# Swapping residues in a nanobody against a Psychrobacter phospholipid-binding protein

The target, a phospholipid-binding protein from Psychrobacter (possibly one domain of it): MAKKVPEGQQCLNYNGKSPATPSMTVSNIPTGAESLVFVYNDVSNKRMQHGGHGIVEFALPEGATSAEVPRVFGHTYEVPVGIEMVAEYRNRKGEAGGAYKPPCSGGKNHLYTVDVQAWQGDSVLAETTVEMGRY

The starting nanobody, with both chains numbered sequentially: QVQLQESGGGLVQAGGSLRLSCAASGSDVSELDVDWDRQAPGKQRELVATISDFDTIKYADSVKGRFTISRDNAKNTVYLQMNSLKPEDTAVYYCNAVKELEDGPMTIYWGQGTQVTVSS

Predicted starting complex, target first:
């Protein structure tokens, strides 16, 4: 059975209810990691791959081996303490921007993912892709 | 706390085989999405194989037909059987897991890696 985006976590255009990034914990963070970078994608839409739904960075406390990452609400430039926007989501001309675009296919069963990366300087120490679900 | 212990890496001649193991503790491996990825010197990390908690399996094109991912619930372990090894398979191999708690956060667990070296 394919995982679905939870009801209400789709974009506001399709009746989302305070949609935000999935709640995430990252464990076994490699020694020396300085931040976690989250790259949000619609892999079913070539224009929205590689961070089309936004890119944010979470600063790690020195020596952290795990992190509870705050949720980032969609459709706003406001981000939680400890989060920086790396790239706003891609949008059509005239649409409001923000740090995170929730799933917004209109129910066309697109696959949404987040790439989660641990960084030290210019090096990626660890990376995985998490399926957020279909919408 | 879920921990992943990789083992089975080493030095092997081209054409040979290795089996990597990813032993889980702190969670049943049946509840995890597990992947193997690899990183060769000077290259980006590359997904090799995945097995979902529902037993959906995917492979990178570069390893299809040579590598097999499997899960052994009795041993709480995911395996990567690597056959017909080539020098370009030389890399550090990482076992990673994602656990989704009902009504809780998705949790990512990164492995520490095991070196595979394929000599010509």
């Amino acid at each position: 059975m394919a995982k679905k985006v939870p009801e209400g976590q789709q974009c506001l255009n399709y009746n989302g209810k305070s949609p935000a990034t999935p709640s995430m914990t990252v464990s076994n963070i490699p020694t020396g990691a300085e931040s976690l970078v989250f790259v949000y994608n619609d892999v079913s839409n070539k224009r929205m791959q590689h961070g089309g739904h936004g890119i944010v960075e979470f600063a790690l406390p020195e020596g952290a081996t795990s992190a509870e990452v705050p949720r980032v609400f969609g459709h706003t430039y406001e981000v939680p303490v400890g989060i920086e926007m790396v790239a706003e989501y891609r949008n059509r001309k005239g649409e409001a921007g923000g740090a995170y675009k929730p799933p917004c296919s209109g129910g066309k069963n697109h696959l949404y993912t987040v790439d989660v990366q641990a960084w030290q300087g210019d090096s990626v120490l660890a990376e995985t892709t998490v399926e957020m679900g279909r919408y | 706390q879920v921990q992943l212990q990789e083992s089975g890496g080493g030095l092997v001649q081209a054409g040979g085989s290795l089996r990597l193991s990813c032993a889980a503790s702190g969670s049943d491996v049946s509840e995890l999405d597990v992947d193997w990825d690899r990183q060769a010197p000077g290259k980006q990390r590359e997904l090799v194989a995945t097995i979902s908690d529902f037993d959906t399996i995917k492979y990178a094109d570069s390893v299809k037909g040579r590598f097999t991912i499997s899960r052994d619930n009795a041993k709480n372990t995911v395996y990567l059987q690597m056959n017909s090894l080539k020098p370009e398979d030389t890399a550090v191999y990482y076992c990673n897991a994602v656990k989704e708690l009902e009504d809780g956060p998705m949790t990512i667990y990164w492995g520490q890696g095991t070196q595979v070296t394929v000599s010509s």

The site spans target strands around M24–S27, V116–A118 and L125–E131, plus neighbouring loops and the N-terminus. Binder M106 and I108 in CDR3 form backbone hydrogen bonds along target S23–S27, while framework W110 rests among hydrophobic target residues, including V26, I29 and L36.

All structures and binding effects here are computed predictions, not experimental findings. Each round edits the parent sequence, the best design so far.

## Round 1: V98→A and I108→V

With V98→A and I108→V, the binder is expected to bind less tightly. In the parent, both CDR3 residues touch target V130, and I108 also contacts target M24, V26, V116 and T128. Shortening both may underfill this largely hydrophobic surface, but the variant has no reliable pose to inspect. The parent stays.

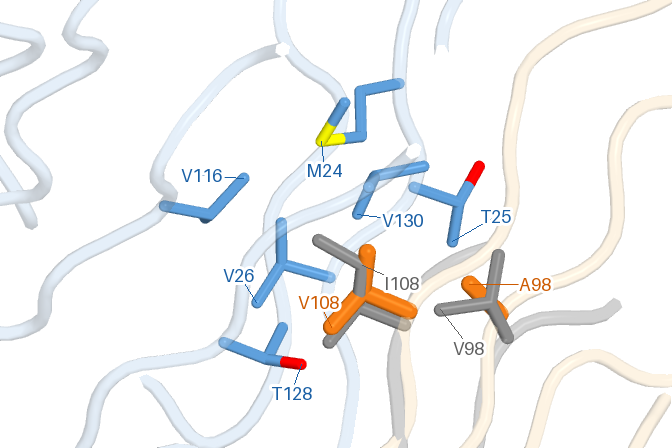
I108→V and V98→A near target M24, V26, V116 and V130, with old side chains gray, new ones orange and target residues blue. In every panel, a dashed line is a polar contact in that particular model; the text follows the consensus of the predictions, so the two can differ.

## Round 2: P105→T

Upon swapping P105→T, the complex is predicted to form far more readily. Both CDR3 residues lie against target S23 and M24, and the binder even loses K58's salt bridge to target E131 and W110's backbone bond to target N28. The contacts do not explain the gain, though removing proline's ring may let the backbone settle better. This becomes the parent.

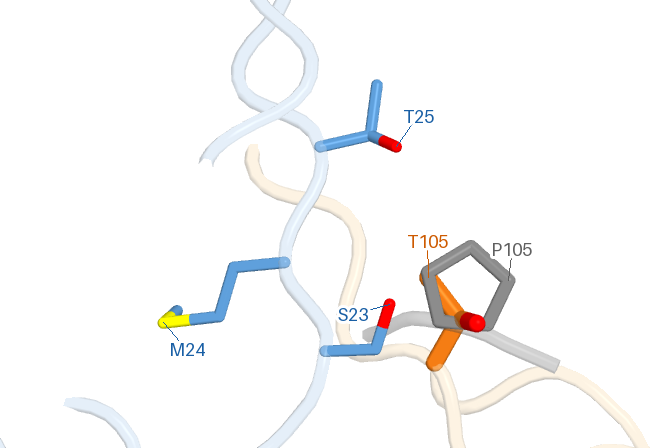
P105→T beside target S23, M24 and T25.

## Round 3: F54→L, E100→Y and I108→Y

Carrying F54→L, E100→Y and I108→Y, the modelled complex appears far less stable than the parent's. No dependable pose emerges. The swaps shrink the CDR2 side chain touching target M1, remove the CDR3 acid paired with target K3, and put a bulky ring in I108's hydrophobic seat. Crowding is plausible but unproven, and none is kept.

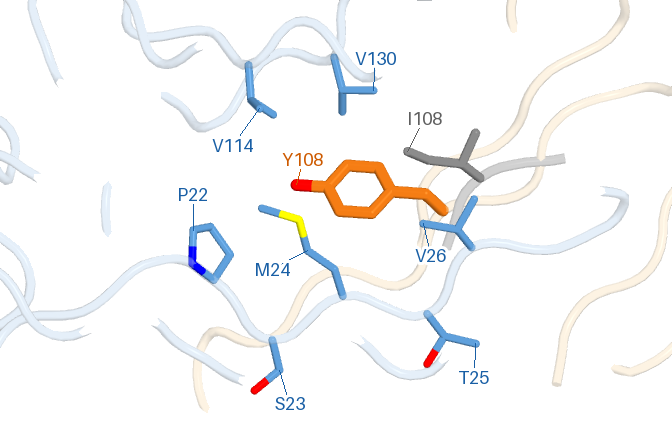
I108→Y among target M24, V26, V114 and V130.

## Round 4: Y109→A

Y109→A appears inconsequential for predicted binding. The CDR3 tyrosine leans on target S27, whereas alanine only grazes target S27 and N28. Small contacts come and go elsewhere, including a new one between binder Q1 and target S27. The ring seems dispensable, but the parent is unchanged.

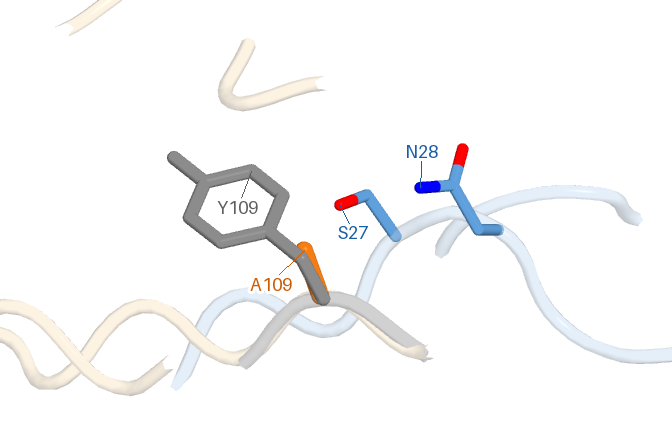
Y109→A beside target S27 and N28.

## Round 5: K58→I and M106→T

With K58→I and M106→T, the binder is expected to bind less tightly. CDR2's K58 only brushes target E131, and isoleucine finds no lasting partner. T106 keeps the backbone bonds and contacts with target M24 and V130, but loses target K3. A polar hydroxyl may suit these greasy neighbours poorly, though neither swap is isolated. Both are dropped.

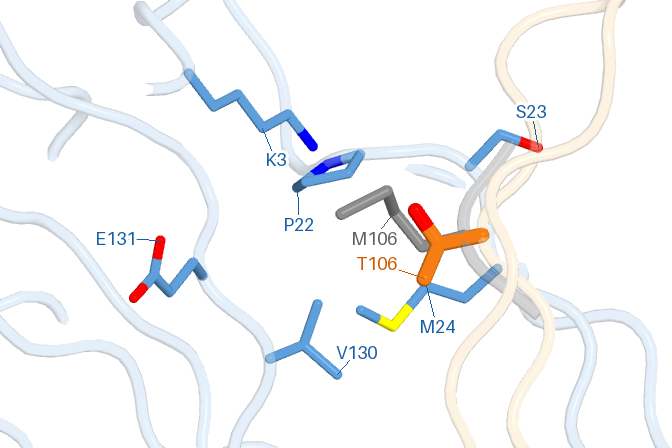
M106→T near target K3, M24 and V130.

## Round 6: I108→Q

Upon swapping I108→Q, the complex is predicted to form far less readily, and no trustworthy pose is found. Isoleucine sits against target M24, V26, V116 and V130, whose side chains offer an amide little to bond with. Burying a polar group there is probably costly. I108 stays.

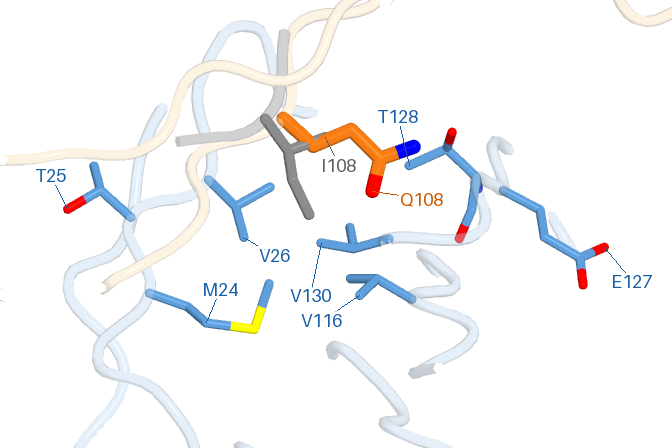
I108→Q laid onto the parent's pose, among target M24, V26, V116 and V130.

## Round 7: D35→E

Carrying D35→E, the modelled complex appears about as stable as the parent's. The longer CDR1 acid keeps the hydrogen bond to target T128 and adds packing there, while binder N96 reaches the backbone of target E127. The extra contacts bring no clear advantage, so D35 remains.

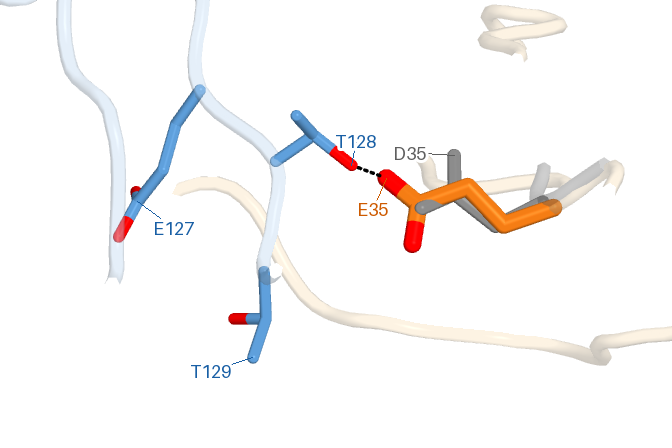
D35→E near target E127, T128 and T129.

## Round 8: D35→Q and T105→K

Together, D35→Q and T105→K appear detrimental to predicted binding. Q35 gives up the hydrogen bond to target T128. K105 leaves target M24 but hydrogen-bonds to target T25 and forms a salt bridge with target E68. Such exposed polar contacts may barely repay the cost of immobilizing a lysine. Neither swap is kept.

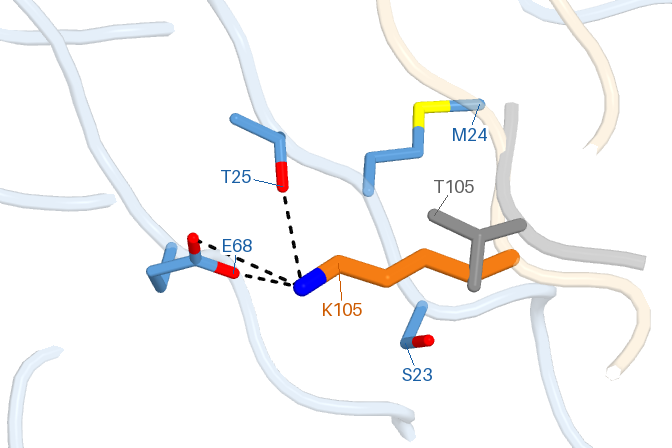
T105→K with target S23, M24, T25 and E68.

## Round 9: D35→N

With D35→N, the binder is expected to bind about as tightly. Asparagine loses the hydrogen bond to target T128, while binder K58 regains its salt bridge with target E131. Neither the charge nor the bond at position 35 looks essential. The parent stands.

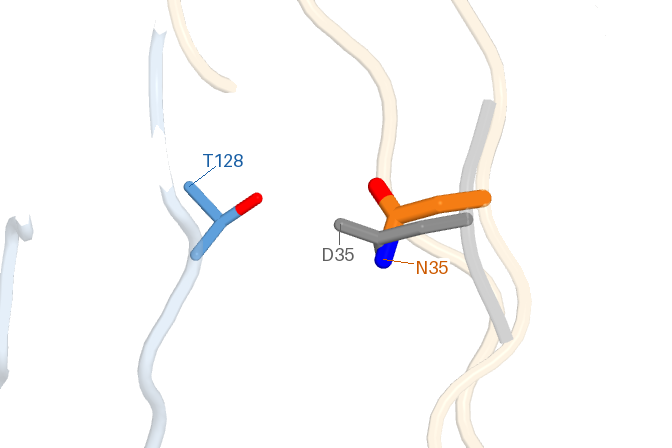
D35→N beside target T128.

## Round 10: T105→L and Y109→L

Upon swapping T105→L and Y109→L, the complex is predicted to form far less readily. L105 touches target S23 but no longer M24, and L109 only skims target S27 and N28. Binder T107 and I108 also lose some packing. Since position 109 tolerates alanine, suspicion leans toward L105. Both are discarded.

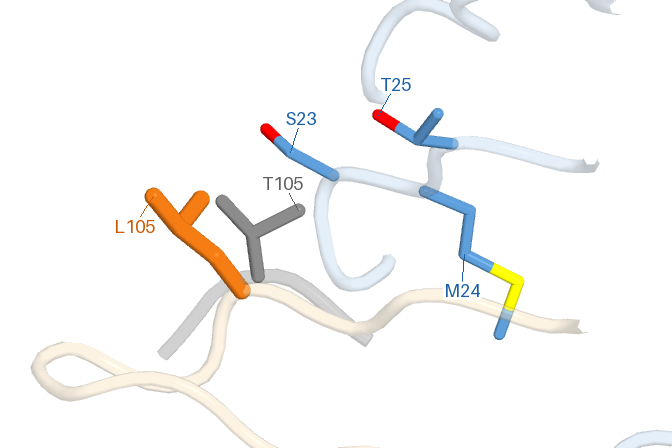
T105→L beside target S23, M24 and T25.

## Round 11: D35→E and F54→L

Carrying D35→E and F54→L, the modelled complex appears about as stable as the parent's. E35 again bonds to target T128, while L54 nearly loses phenylalanine's contact with target M1. That contact seems to matter little, which points to E100→Y or I108→Y in round 3. The parent is retained.

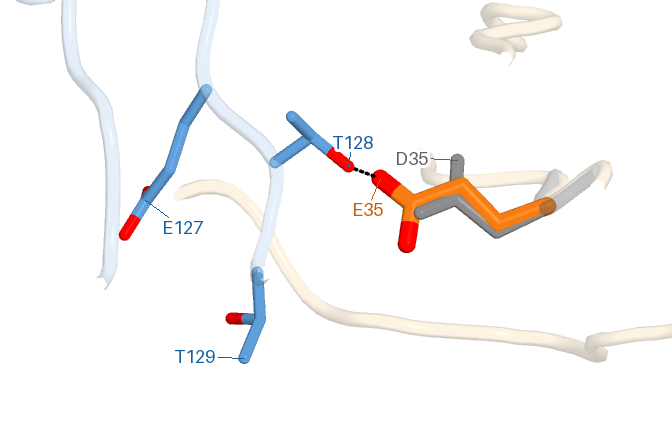
D35→E alongside target E127, T128 and T129.

## Round 12: F54→Y, E100→H and T107→D

Together, F54→Y, E100→H and T107→D appear highly beneficial to predicted binding. Y54 extends its packing from target M1 to A2 and E131, and hydrogen-bonds to E131, a natural partner for its hydroxyl. H100 trades the salt bridge with target K3 for packing on it and a bond to target E131's backbone. D107, in CDR3, largely lets go of target T25.

Binder D33 and D53 now pair with target K3, although D33 also comes near the like-charged target E131. No swap can take sole credit, and all three enter the parent.

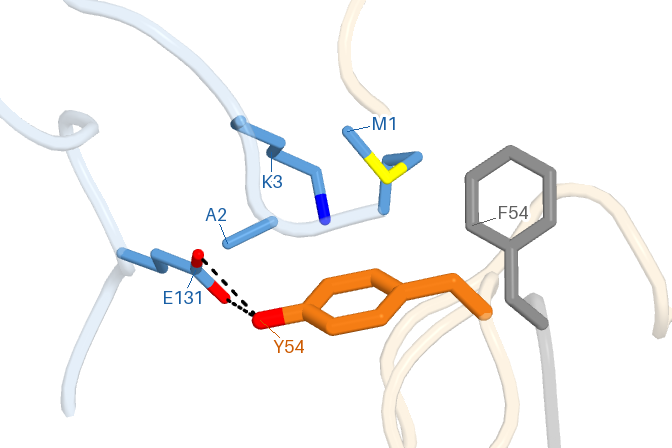
F54→Y with target M1, A2, K3 and E131.

## Round 13: D35→N, Y54→R and Y109→H

With D35→N, Y54→R and Y109→H, the binder is expected to bind less tightly. N35 keeps the bond to target T128, and H109 gains one to target S27. R54 retains only target M1, forming no salt bridge with target E131 despite its charge. Losing tyrosine's contacts is the likeliest cost, and the parent stays.

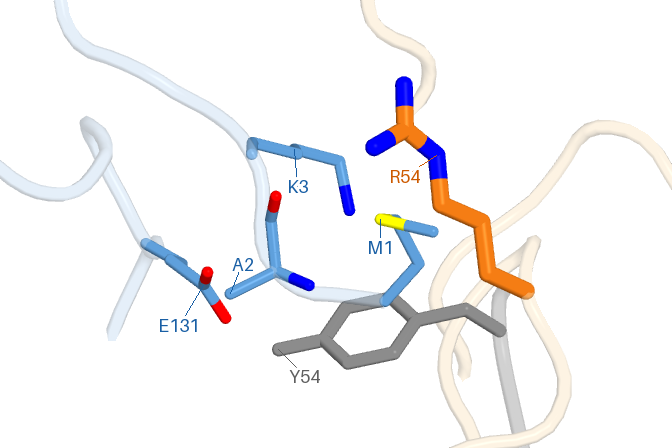
Y54→R near target M1, A2, K3 and E131.

## Round 14: Y54→H and N96→R

Upon swapping Y54→H and N96→R, the complex is predicted to form far less readily. The shorter H54 loses target A2 and E131 and scarcely reaches M1. In CDR3, N96 only grazes target E127 and T128, whereas arginine presses on both and bonds to the E127 backbone. Binder D35 loses its bond to target T128, perhaps through crowding. Neither swap is kept.

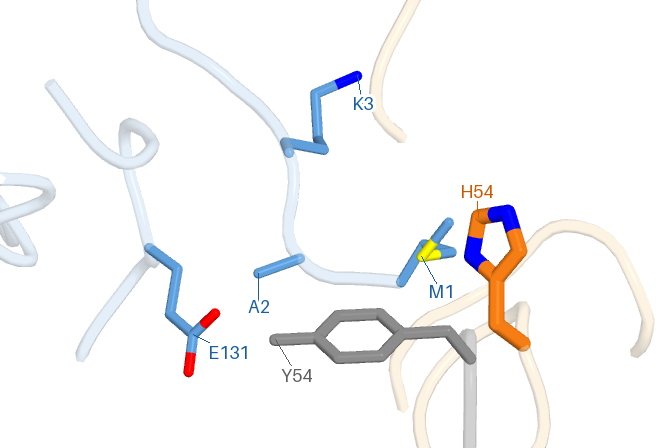
Y54→H near target M1, A2, K3 and E131.

## Round 15: Y54→A, G104→V and M106→N

Carrying Y54→A, G104→V and M106→N, the modelled complex appears far less stable than the parent's. A54 forfeits nearly all of tyrosine's contacts. N106 keeps its backbone bonds and target V130 but loses target P22, M24 and M132, nonpolar partners ill suited to an amide. Unlike glycine, V104 in CDR3 reaches target P6, Q9 and R71 and bonds to the S23 backbone, apparently without compensating. All three are dropped.

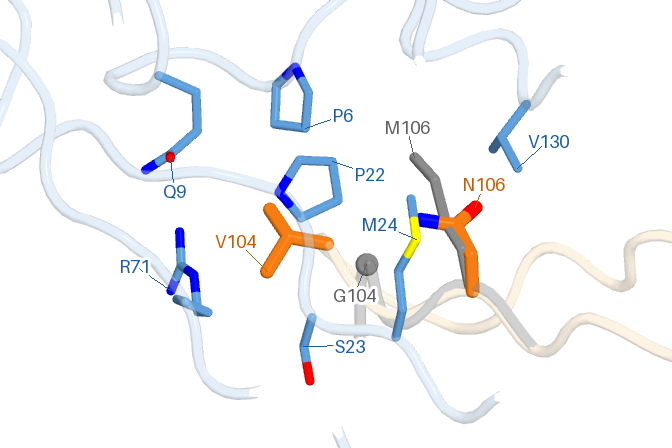
M106→N and G104→V with target P6, Q9, P22, M24, R71 and V130.

## Round 16: N96→K and T105→I

Together, N96→K and T105→I appear highly detrimental to predicted binding. Like arginine, K96 engages target E127 and T128, and binder D35 again loses its bond. I105 touches target S23 as threonine does. Binder Y54, though unchanged, loses its bond to target E131, suggesting a disturbance beyond the swapped positions. The parent holds.

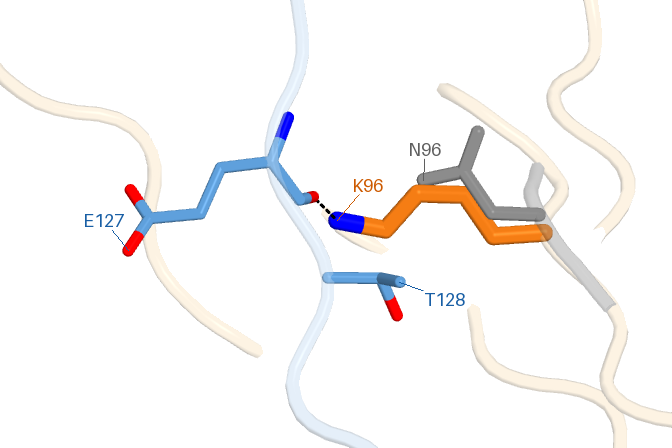
N96→K beside target E127 and T128.

## Round 17: Y54→M, N96→H and H100→R

With Y54→M, N96→H and H100→R, the binder is expected to bind less tightly. M54 has no persistent target contact, and H96 bonds to target T128 in place of binder D35. R100 keeps histidine's contacts but brings a positive charge near target K3. Repulsion and the missing tyrosine could both contribute. None is carried forward.

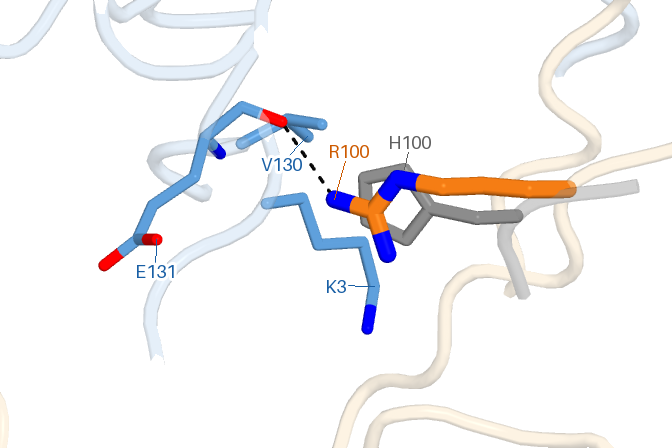
H100→R near target K3, V130 and E131.

## Round 18: D33→Q and M106→V

Upon swapping D33→Q and M106→V, the complex is predicted to form more readily. In CDR1, Q33 gives up the salt bridge with target K3, but removes the like-charge encounter with target E131 and bonds to the backbone of target T129. V106 loses target M132 yet keeps P22, M24, V130 and the backbone bonds. Valine is shaped like threonine but is nonpolar, which may suit this patch.

Binder T105 now hydrogen-bonds to target S23, and binder W110 to target T128 as D35 lets go. Both swaps are kept, with their separate shares unknown.

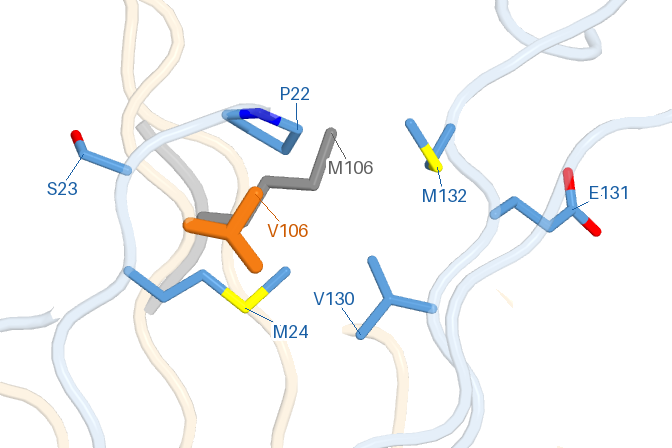
M106→V with target P22, M24, V130 and M132.

## The resulting design

The best design overall comes from round 18: QVQLQESGGGLVQAGGSLRLSCAASGSDVSELQVDWDRQAPGKQRELVATISDYDTIKYADSVKGRFTISRDNAKNTVYLQMNSLKPEDTAVYYCNAVKHLEDGTVDIYWGQGTQVTVSS

It carries D33→Q, F54→Y, E100→H, P105→T, M106→V and T107→D, and is predicted to bind far better than the starting nanobody, with a confidently modelled interface.

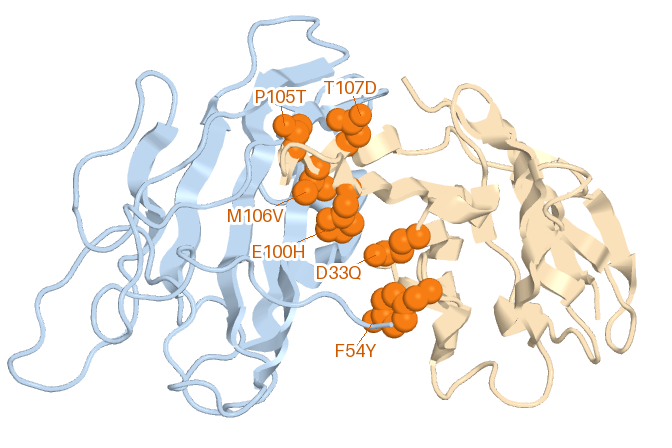
The whole final complex, with the target pale blue, the binder pale orange and side chains that differ from the start as orange spheres.

## What this target wants from a binder

The predictions favor a binder whose backbone at positions 106–110 pairs with target S23–N28, with hydrophobic side chains alongside. These are valine or methionine at 106, isoleucine at 108, and V98 against target V130. W110, never varied, covers a broad hydrophobic patch. Threonine at 105 is the one gain traced to a single swap.

Near the target's N-terminus and E131, the favored combination is tyrosine at 54, histidine at 100 and neutral glutamine at 33, with binder D53 pairing with target K3. Positions 35 and 109 tolerate some change.

The clearest thing to avoid is a polar amide at 108. Polar residues at 106, larger ones at 96 or 105, and replacements for Y54 also accompany weaker predicted binding, though always alongside other swaps. Added contacts alone do not reliably improve the prediction.